# Substitutions in a nanobody against a bacterial mRNA interferase

The site on this bacterial mRNA interferase posed a mixed chemical problem. A binder had to accommodate a helix bearing both acidic and hydrophobic side chains, a loop with a charged lysine, and exposed backbone groups that need hydrogen-bond partners when buried. All structures and binding effects here were computed and remain to be tested experimentally.

Target sequence: MLRGQIWLYRADPTVGDEIGKTRPCVIVSNDEIGVLRLKVVVPITGWSDVFAKIPWMVRIEPTSENGLSKLSVADGFQVRSVSEQRLIKQVGTVSEETIQELGLALAVVLNI

Starting nanobody: QVQLVESGGGLVQAGGSLRLSCAASGFTAFYARYHWYRQAPGKEREWVAAIYSITGRTHYADSVKGRFTISRDNAKNTVYLQMNSLKPEDTAVYYCNVLIIRSGGRIEDYWGQGTQVTVSS

Numbering ran sequentially along each chain, without an antibody scheme. Each variant carried two binder substitutions and was compared with the incumbent, the best design up to that point.

## Threonine 55 to valine and aspartate 109 to serine

Val55 with Ser109 was predicted to render the binder far less potent. In CDR2, Thr55 had hydrogen-bonded to target Glu101, while Asp109 in CDR3 had formed a salt bridge with target Lys53. Valine lacks the hydroxyl and serine the charge, so either could explain why no reliable complex emerged.

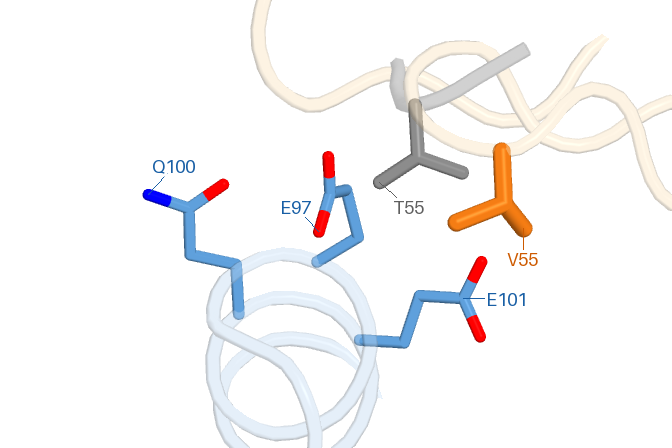
Threonine 55 to valine is shown with the old side chain in gray, the new one in orange, and target Glu97, Gln100 and Glu101 in blue. These views use one predicted model apiece and draw its polar contacts as dashes; the text counts only contacts that most of the models share.

## Threonine 55 to valine and glycine 105 to leucine

Val55 with Leu105 strongly disfavored predicted binding, again leaving the placement uncertain. Gly105 in CDR3 had only grazed target Ala107, Val108 and Ile112. Leucine might have crowded them, but the recurrence of Val55 cast suspicion on the missing hydroxyl.

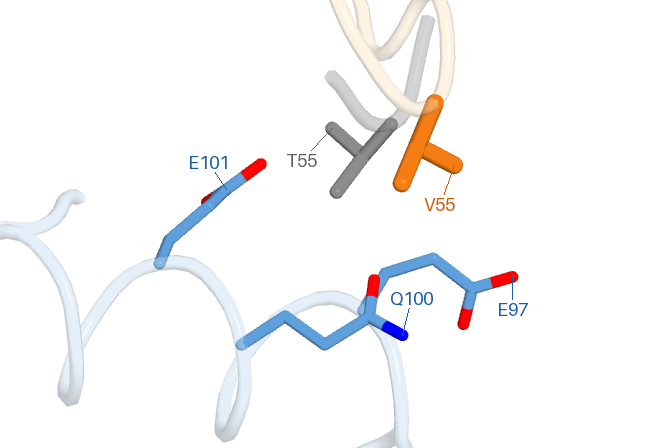
Threonine 55 to valine is overlaid on the earlier design's pose, beside target Glu97, Gln100 and Glu101.

## Serine 103 to arginine and isoleucine 107 to valine

With Arg103 and Val107 in CDR3, predicted affinity increased. Position 103 made no lasting target contact before or after, and the smaller Val107 rested against target Pro55 and Val108 as isoleucine had. These contacts did not explain the gain. The variant became the incumbent, and both substitutions were carried forward.

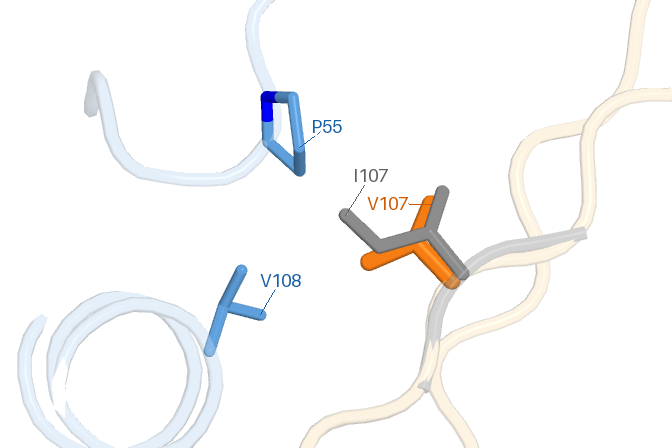
Isoleucine 107 to valine is shown with target Pro55 and Val108.

## Asparagine 97 to tyrosine and leucine 99 to isoleucine

Tyr97 with Ile99 left predicted potency about the same, and the incumbent stayed. Both CDR3 positions still lay against target Lys53. Binder His35 lost its contact with that lysine and its hydrogen bond to the target Ala52 backbone, and binder Asp109 lost its salt bridge. These interactions were apparently dispensable here, or offset by the new packing.

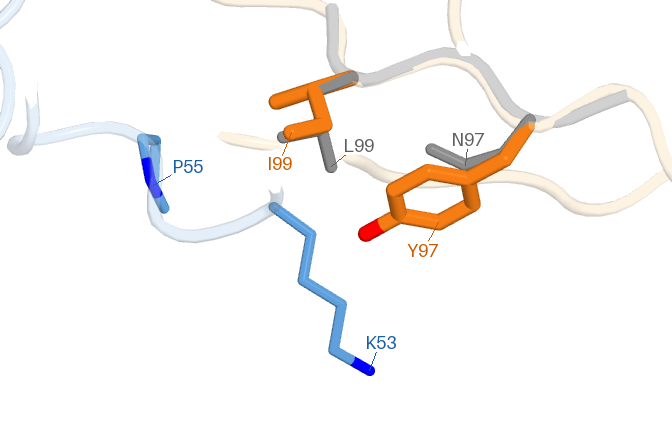
Leucine 99 to isoleucine and asparagine 97 to tyrosine are shown with target Lys53 and Pro55.

## Asparagine 97 to aspartate and leucine 99 to methionine

Asp97 with Met99 had a roughly neutral influence on predicted binding and was not kept. Aspartate turned a packing contact with target Lys53 into a salt bridge, and the flexible methionine reached target Pro55 as well as the lysine. Binder Ile54, however, lost contact with target Leu104. That loss, or the cost of stripping water from the charges, may have cancelled any benefit.

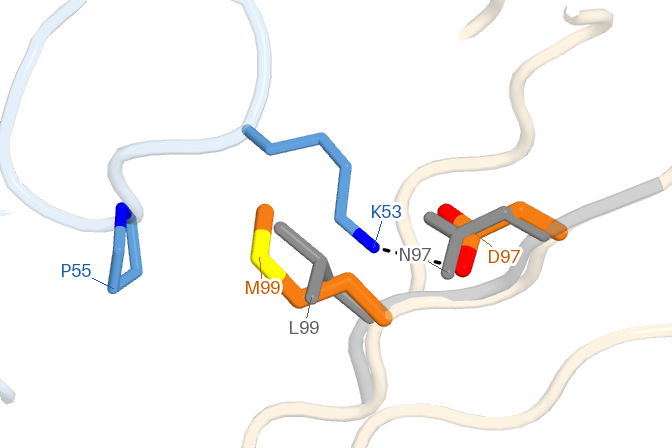
Leucine 99 to methionine and asparagine 97 to aspartate are shown with target Lys53 and Pro55.

## Arginine 57 to glutamine and asparagine 97 to glycine

With Gln57 and Gly97, predicted affinity fell sharply and no dependable arrangement was found. Arg57 in CDR2 had lain along target Glu97, formed a salt bridge with target Glu101, and hydrogen-bonded to target Thr98 and the target Arg59 backbone. Shorter, neutral glutamine probably could not sustain this network, although glycine also removed a side chain touching target Lys53.

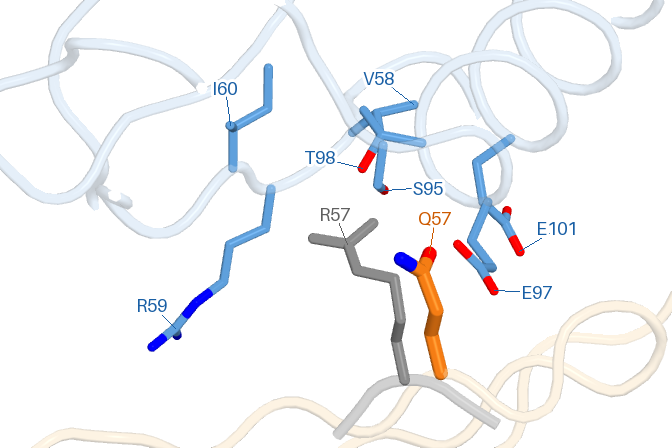
Arginine 57 to glutamine is shown with target Arg59, Glu97, Thr98 and Glu101.

## Leucine 99 to tyrosine and glycine 105 to phenylalanine

Tyr99 with Phe105 rendered the binder far less potent in the prediction, with no well-defined complex. Leu99 had touched target Lys53, and the incumbent's Gly105 had made a backbone hydrogen bond with target Ile112. Either aromatic ring may have been too bulky for its position.

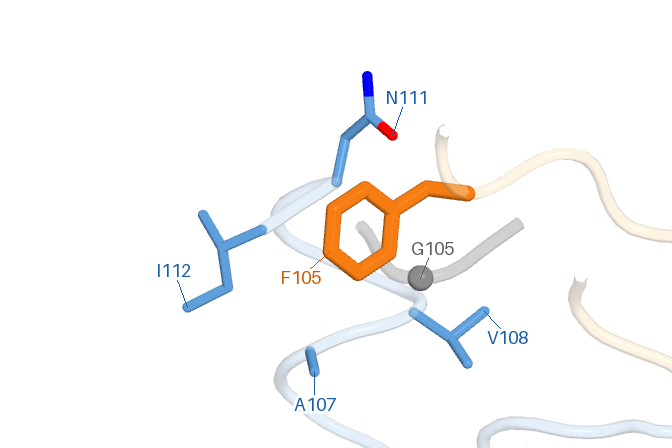
Glycine 105 to phenylalanine is shown with target Ala107, Val108, Asn111 and Ile112.

## Arginine 33 to lysine and glycine 104 to aspartate

Lys33 with Asp104 heavily disfavored modelled binding, and the docking became unreliable. Arg33 in CDR1 had hydrogen-bonded to the backbone of target Ile54, Pro55 and Met57. Lysine keeps the charge but lacks the broad guanidinium group that can span several carbonyls. Gly104 in CDR3 had only skimmed the target's C-terminal end, though replacing it may have constrained the binder's loop.

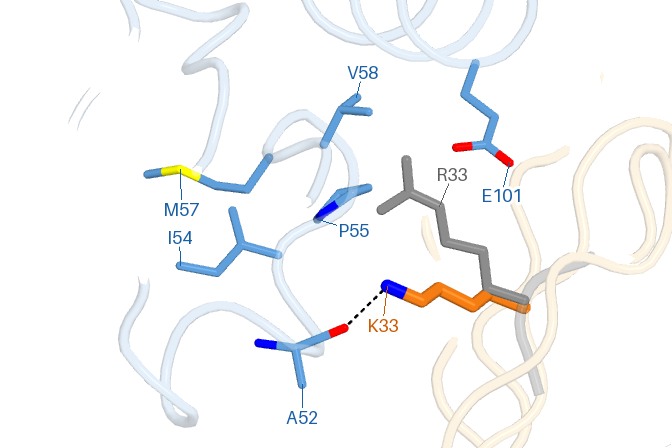
Arginine 33 to lysine is shown with target Ile54, Pro55 and Met57.

## Threonine 55 to valine and glycine 105 to leucine, revisited

With Val55 and Leu105 now placed in the newer incumbent, predicted affinity dropped steeply, and the complex was again unresolved. Valine could not replace the Thr55 hydrogen bond to target Glu101, and leucine may have disturbed the Gly105 backbone bond to target Ile112. Binder Arg103 and Val107 did not rescue the pair.

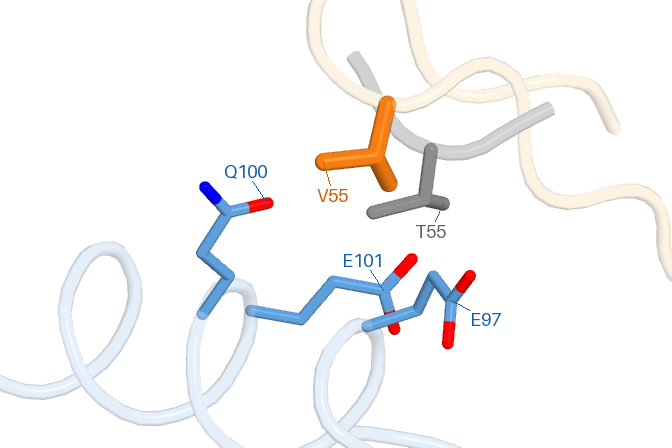
Threonine 55 to valine is shown with target Glu97, Gln100 and Glu101.

## Tyrosine 52 to tryptophan and arginine 57 to phenylalanine

Trp52 with Phe57 was expected to render the binder much less potent, and no trustworthy placement resulted. Both original CDR2 residues had contacted target Glu101, Tyr52 by packing and Arg57 also through a salt bridge. Large, uncharged rings probably suited that carboxylate poorly.

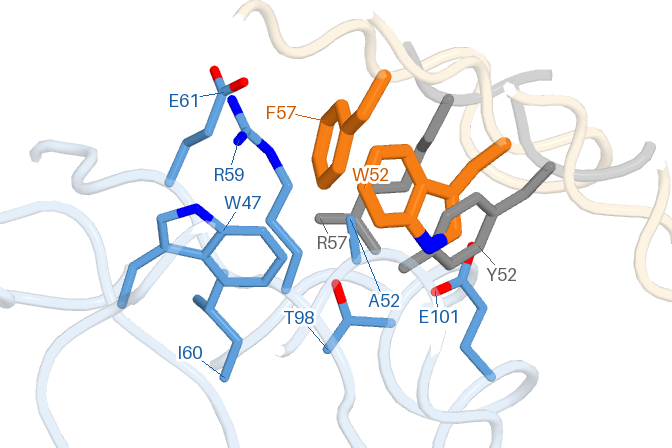
Arginine 57 to phenylalanine and tyrosine 52 to tryptophan are shown with target Arg59, Thr98 and Glu101.

## Arginine 33 to tyrosine and tyrosine 52 to threonine

Tyr33 with Thr52 markedly disfavored predicted binding and gave no credible complex. A single tyrosine hydroxyl was unlikely to reproduce the hydrogen bonds from Arg33 to the target backbone. Threonine also removed the ring that had touched target Glu101, so the cause remained ambiguous.

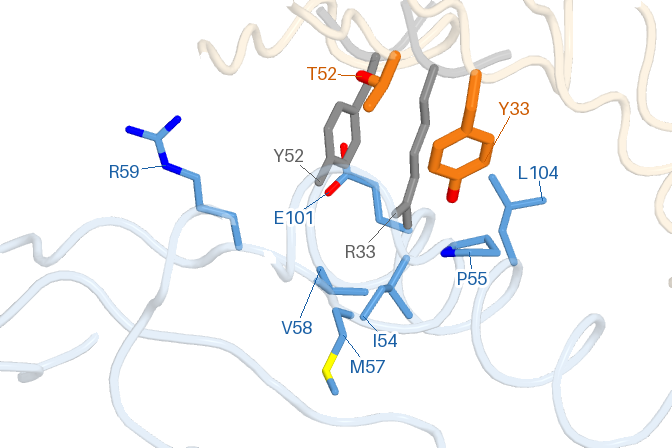
Arginine 33 to tyrosine and tyrosine 52 to threonine are shown with target Ile54, Pro55, Met57 and Glu101.

## Isoleucine 54 to leucine and glycine 105 to leucine

With Leu54 and Leu105, predicted affinity decreased, although the binder stayed docked. In CDR2, Leu54 kept isoleucine's contacts with target Gln100 and Leu104 and added target Glu101. Leu105 traded the backbone hydrogen bond to target Ile112 for packing against target Ala107, Asn111 and Ile112. Binder Leu99 gained target Pro55, but binder Ile101 and Val107 both lost target Val108, suggesting that CDR3 had shifted. Because Leu105 permitted docking here, Val55 was the likelier cause when that earlier pair collapsed.

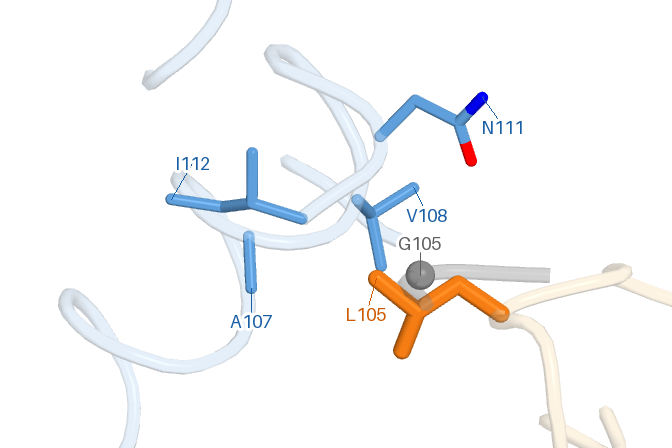
Glycine 105 to leucine is shown with target Ala107, Val108, Asn111 and Ile112.

## Tyrosine 52 to tryptophan and aspartate 109 to phenylalanine

Trp52 with Phe109 rendered the binder far weaker in the model, with its position undetermined. Tryptophan added bulk beside target Glu101, and phenylalanine removed the salt bridge to target Lys53. That bridge had been lost earlier at little predicted cost, so crowding by either ring seemed more likely.

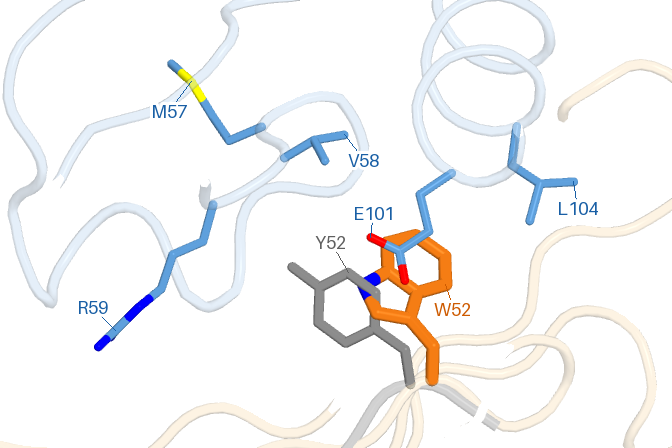
Tyrosine 52 to tryptophan is shown with target Met57, Val58, Arg59, Glu101 and Leu104.

## Isoleucine 54 to glutamine and arginine 57 to lysine

Gln54 with Lys57 disfavored predicted binding. Polar glutamine only brushed target Leu104, against which isoleucine had sat firmly. Lysine made glancing contact with target Ser95, Glu97 and Thr98, losing arginine's hydrogen bonds and its salt bridge to target Glu101. Positive charge alone apparently did not preserve that network, though either substitution could have caused the decline.

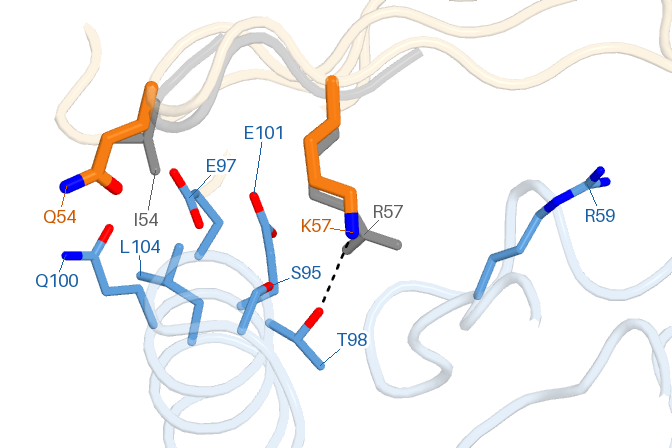
Arginine 57 to lysine and isoleucine 54 to glutamine are shown with target Glu97, Thr98, Glu101 and Leu104.

## Tyrosine 52 to arginine and glycine 104 to tyrosine

With Arg52 and Tyr104, expected affinity decreased greatly and no convincing complex formed. Arginine might have complemented target Glu101, which Tyr52 had touched, but it added a long cation near binder Arg33 and Arg57. Tyrosine may also have been too large where glycine had grazed target Ala107, Asn111 and Ile112.

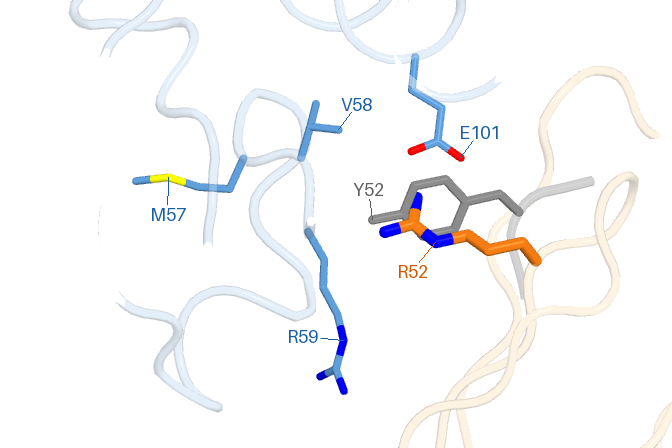
Tyrosine 52 to arginine is shown with target Met57, Val58, Arg59 and Glu101.

## Arginine 33 to tryptophan and isoleucine 54 to valine

Trp33 with Val54 was predicted to render the binder far less potent, again without a settled placement. Valine shortened the side chain facing target Gln100 and Leu104. Other replacements there had allowed docking, so the loss of Arg33's hydrogen bonds to the target backbone was the more plausible cause.

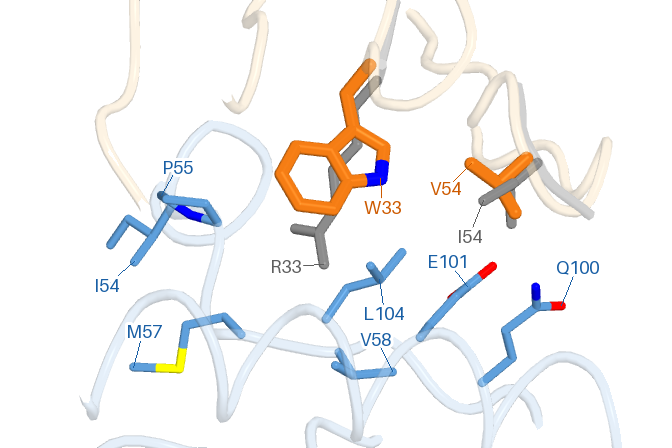
Arginine 33 to tryptophan and isoleucine 54 to valine are shown with target Ile54, Pro55, Met57 and Leu104.

## Phenylalanine 30 to aspartate and tyrosine 52 to asparagine

Asp30 with Asn52 favored predicted binding, and this variant became the incumbent. Position 30 in CDR1 had no persistent target contact in either form, while asparagine kept tyrosine's contact with target Glu101. Binder Arg33 gained a hydrogen bond to the target Ala52 backbone, giving up the one to target Met57 and its packing against target Pro55. Binder Arg57 lost its bond to target Thr98. A compact amide may have suited this polar region, but the contacts did not clearly explain the gain, and neither substitution was isolated.

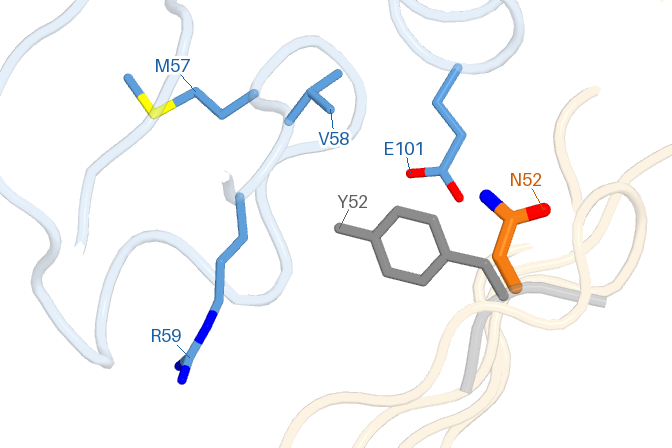
Tyrosine 52 to asparagine is shown with target Met57, Val58, Arg59 and Glu101.

## The resulting design

The best design carried phenylalanine 30 to aspartate, tyrosine 52 to asparagine, serine 103 to arginine and isoleucine 107 to valine. It was predicted to bind far better than the starting nanobody, with a confidently modelled interface.

Final nanobody: QVQLVESGGGLVQAGGSLRLSCAASGFTADYARYHWYRQAPGKEREWVAAINSITGRTHYADSVKGRFTISRDNAKNTVYLQMNSLKPEDTAVYYCNVLIIRRGGRVEDYWGQGTQVTVSS

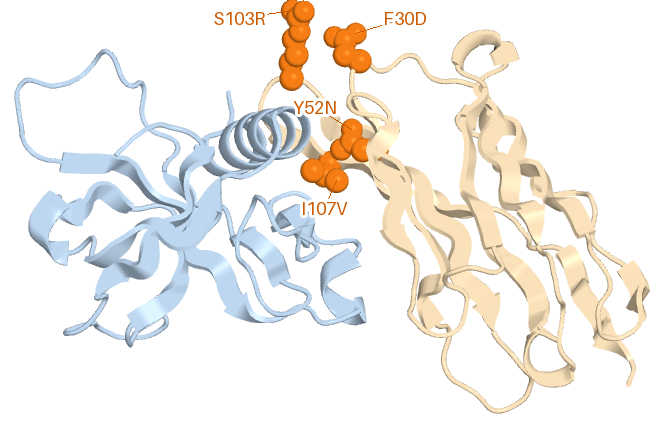
The final complex is shown with the target in pale blue, the binder in pale orange, and side chains that differ from the start as orange spheres.

## What the predictions favored

The predictions favored three polar anchors on the binder: Arg33 donating hydrogen bonds to the backbone of the target's Ala52 to Pro55 stretch, the Thr55 hydroxyl bonding to target Glu101, and Arg57 bridging that glutamate and the target Arg59 backbone. Every variant replacing one of them fared worse, even with lysine for arginine, although each carried a second substitution.

Around these anchors, the best design placed hydrophobic Tyr31 and Ile54 against target Leu104, Val107 against target Pro55, and compact, polar Asn52 beside target Glu101. Target Lys53 was surrounded by binder His35, Tyr37, Asn97, Leu99, Asp109 and Trp111. Positions 97 and 99 tolerated some variation, and an extra salt bridge there brought no net predicted gain.

On this paired evidence, the changes to avoid were removing an anchor, placing tryptophan or arginine at binder position 52, and adding side chains at binder Gly104 or Gly105.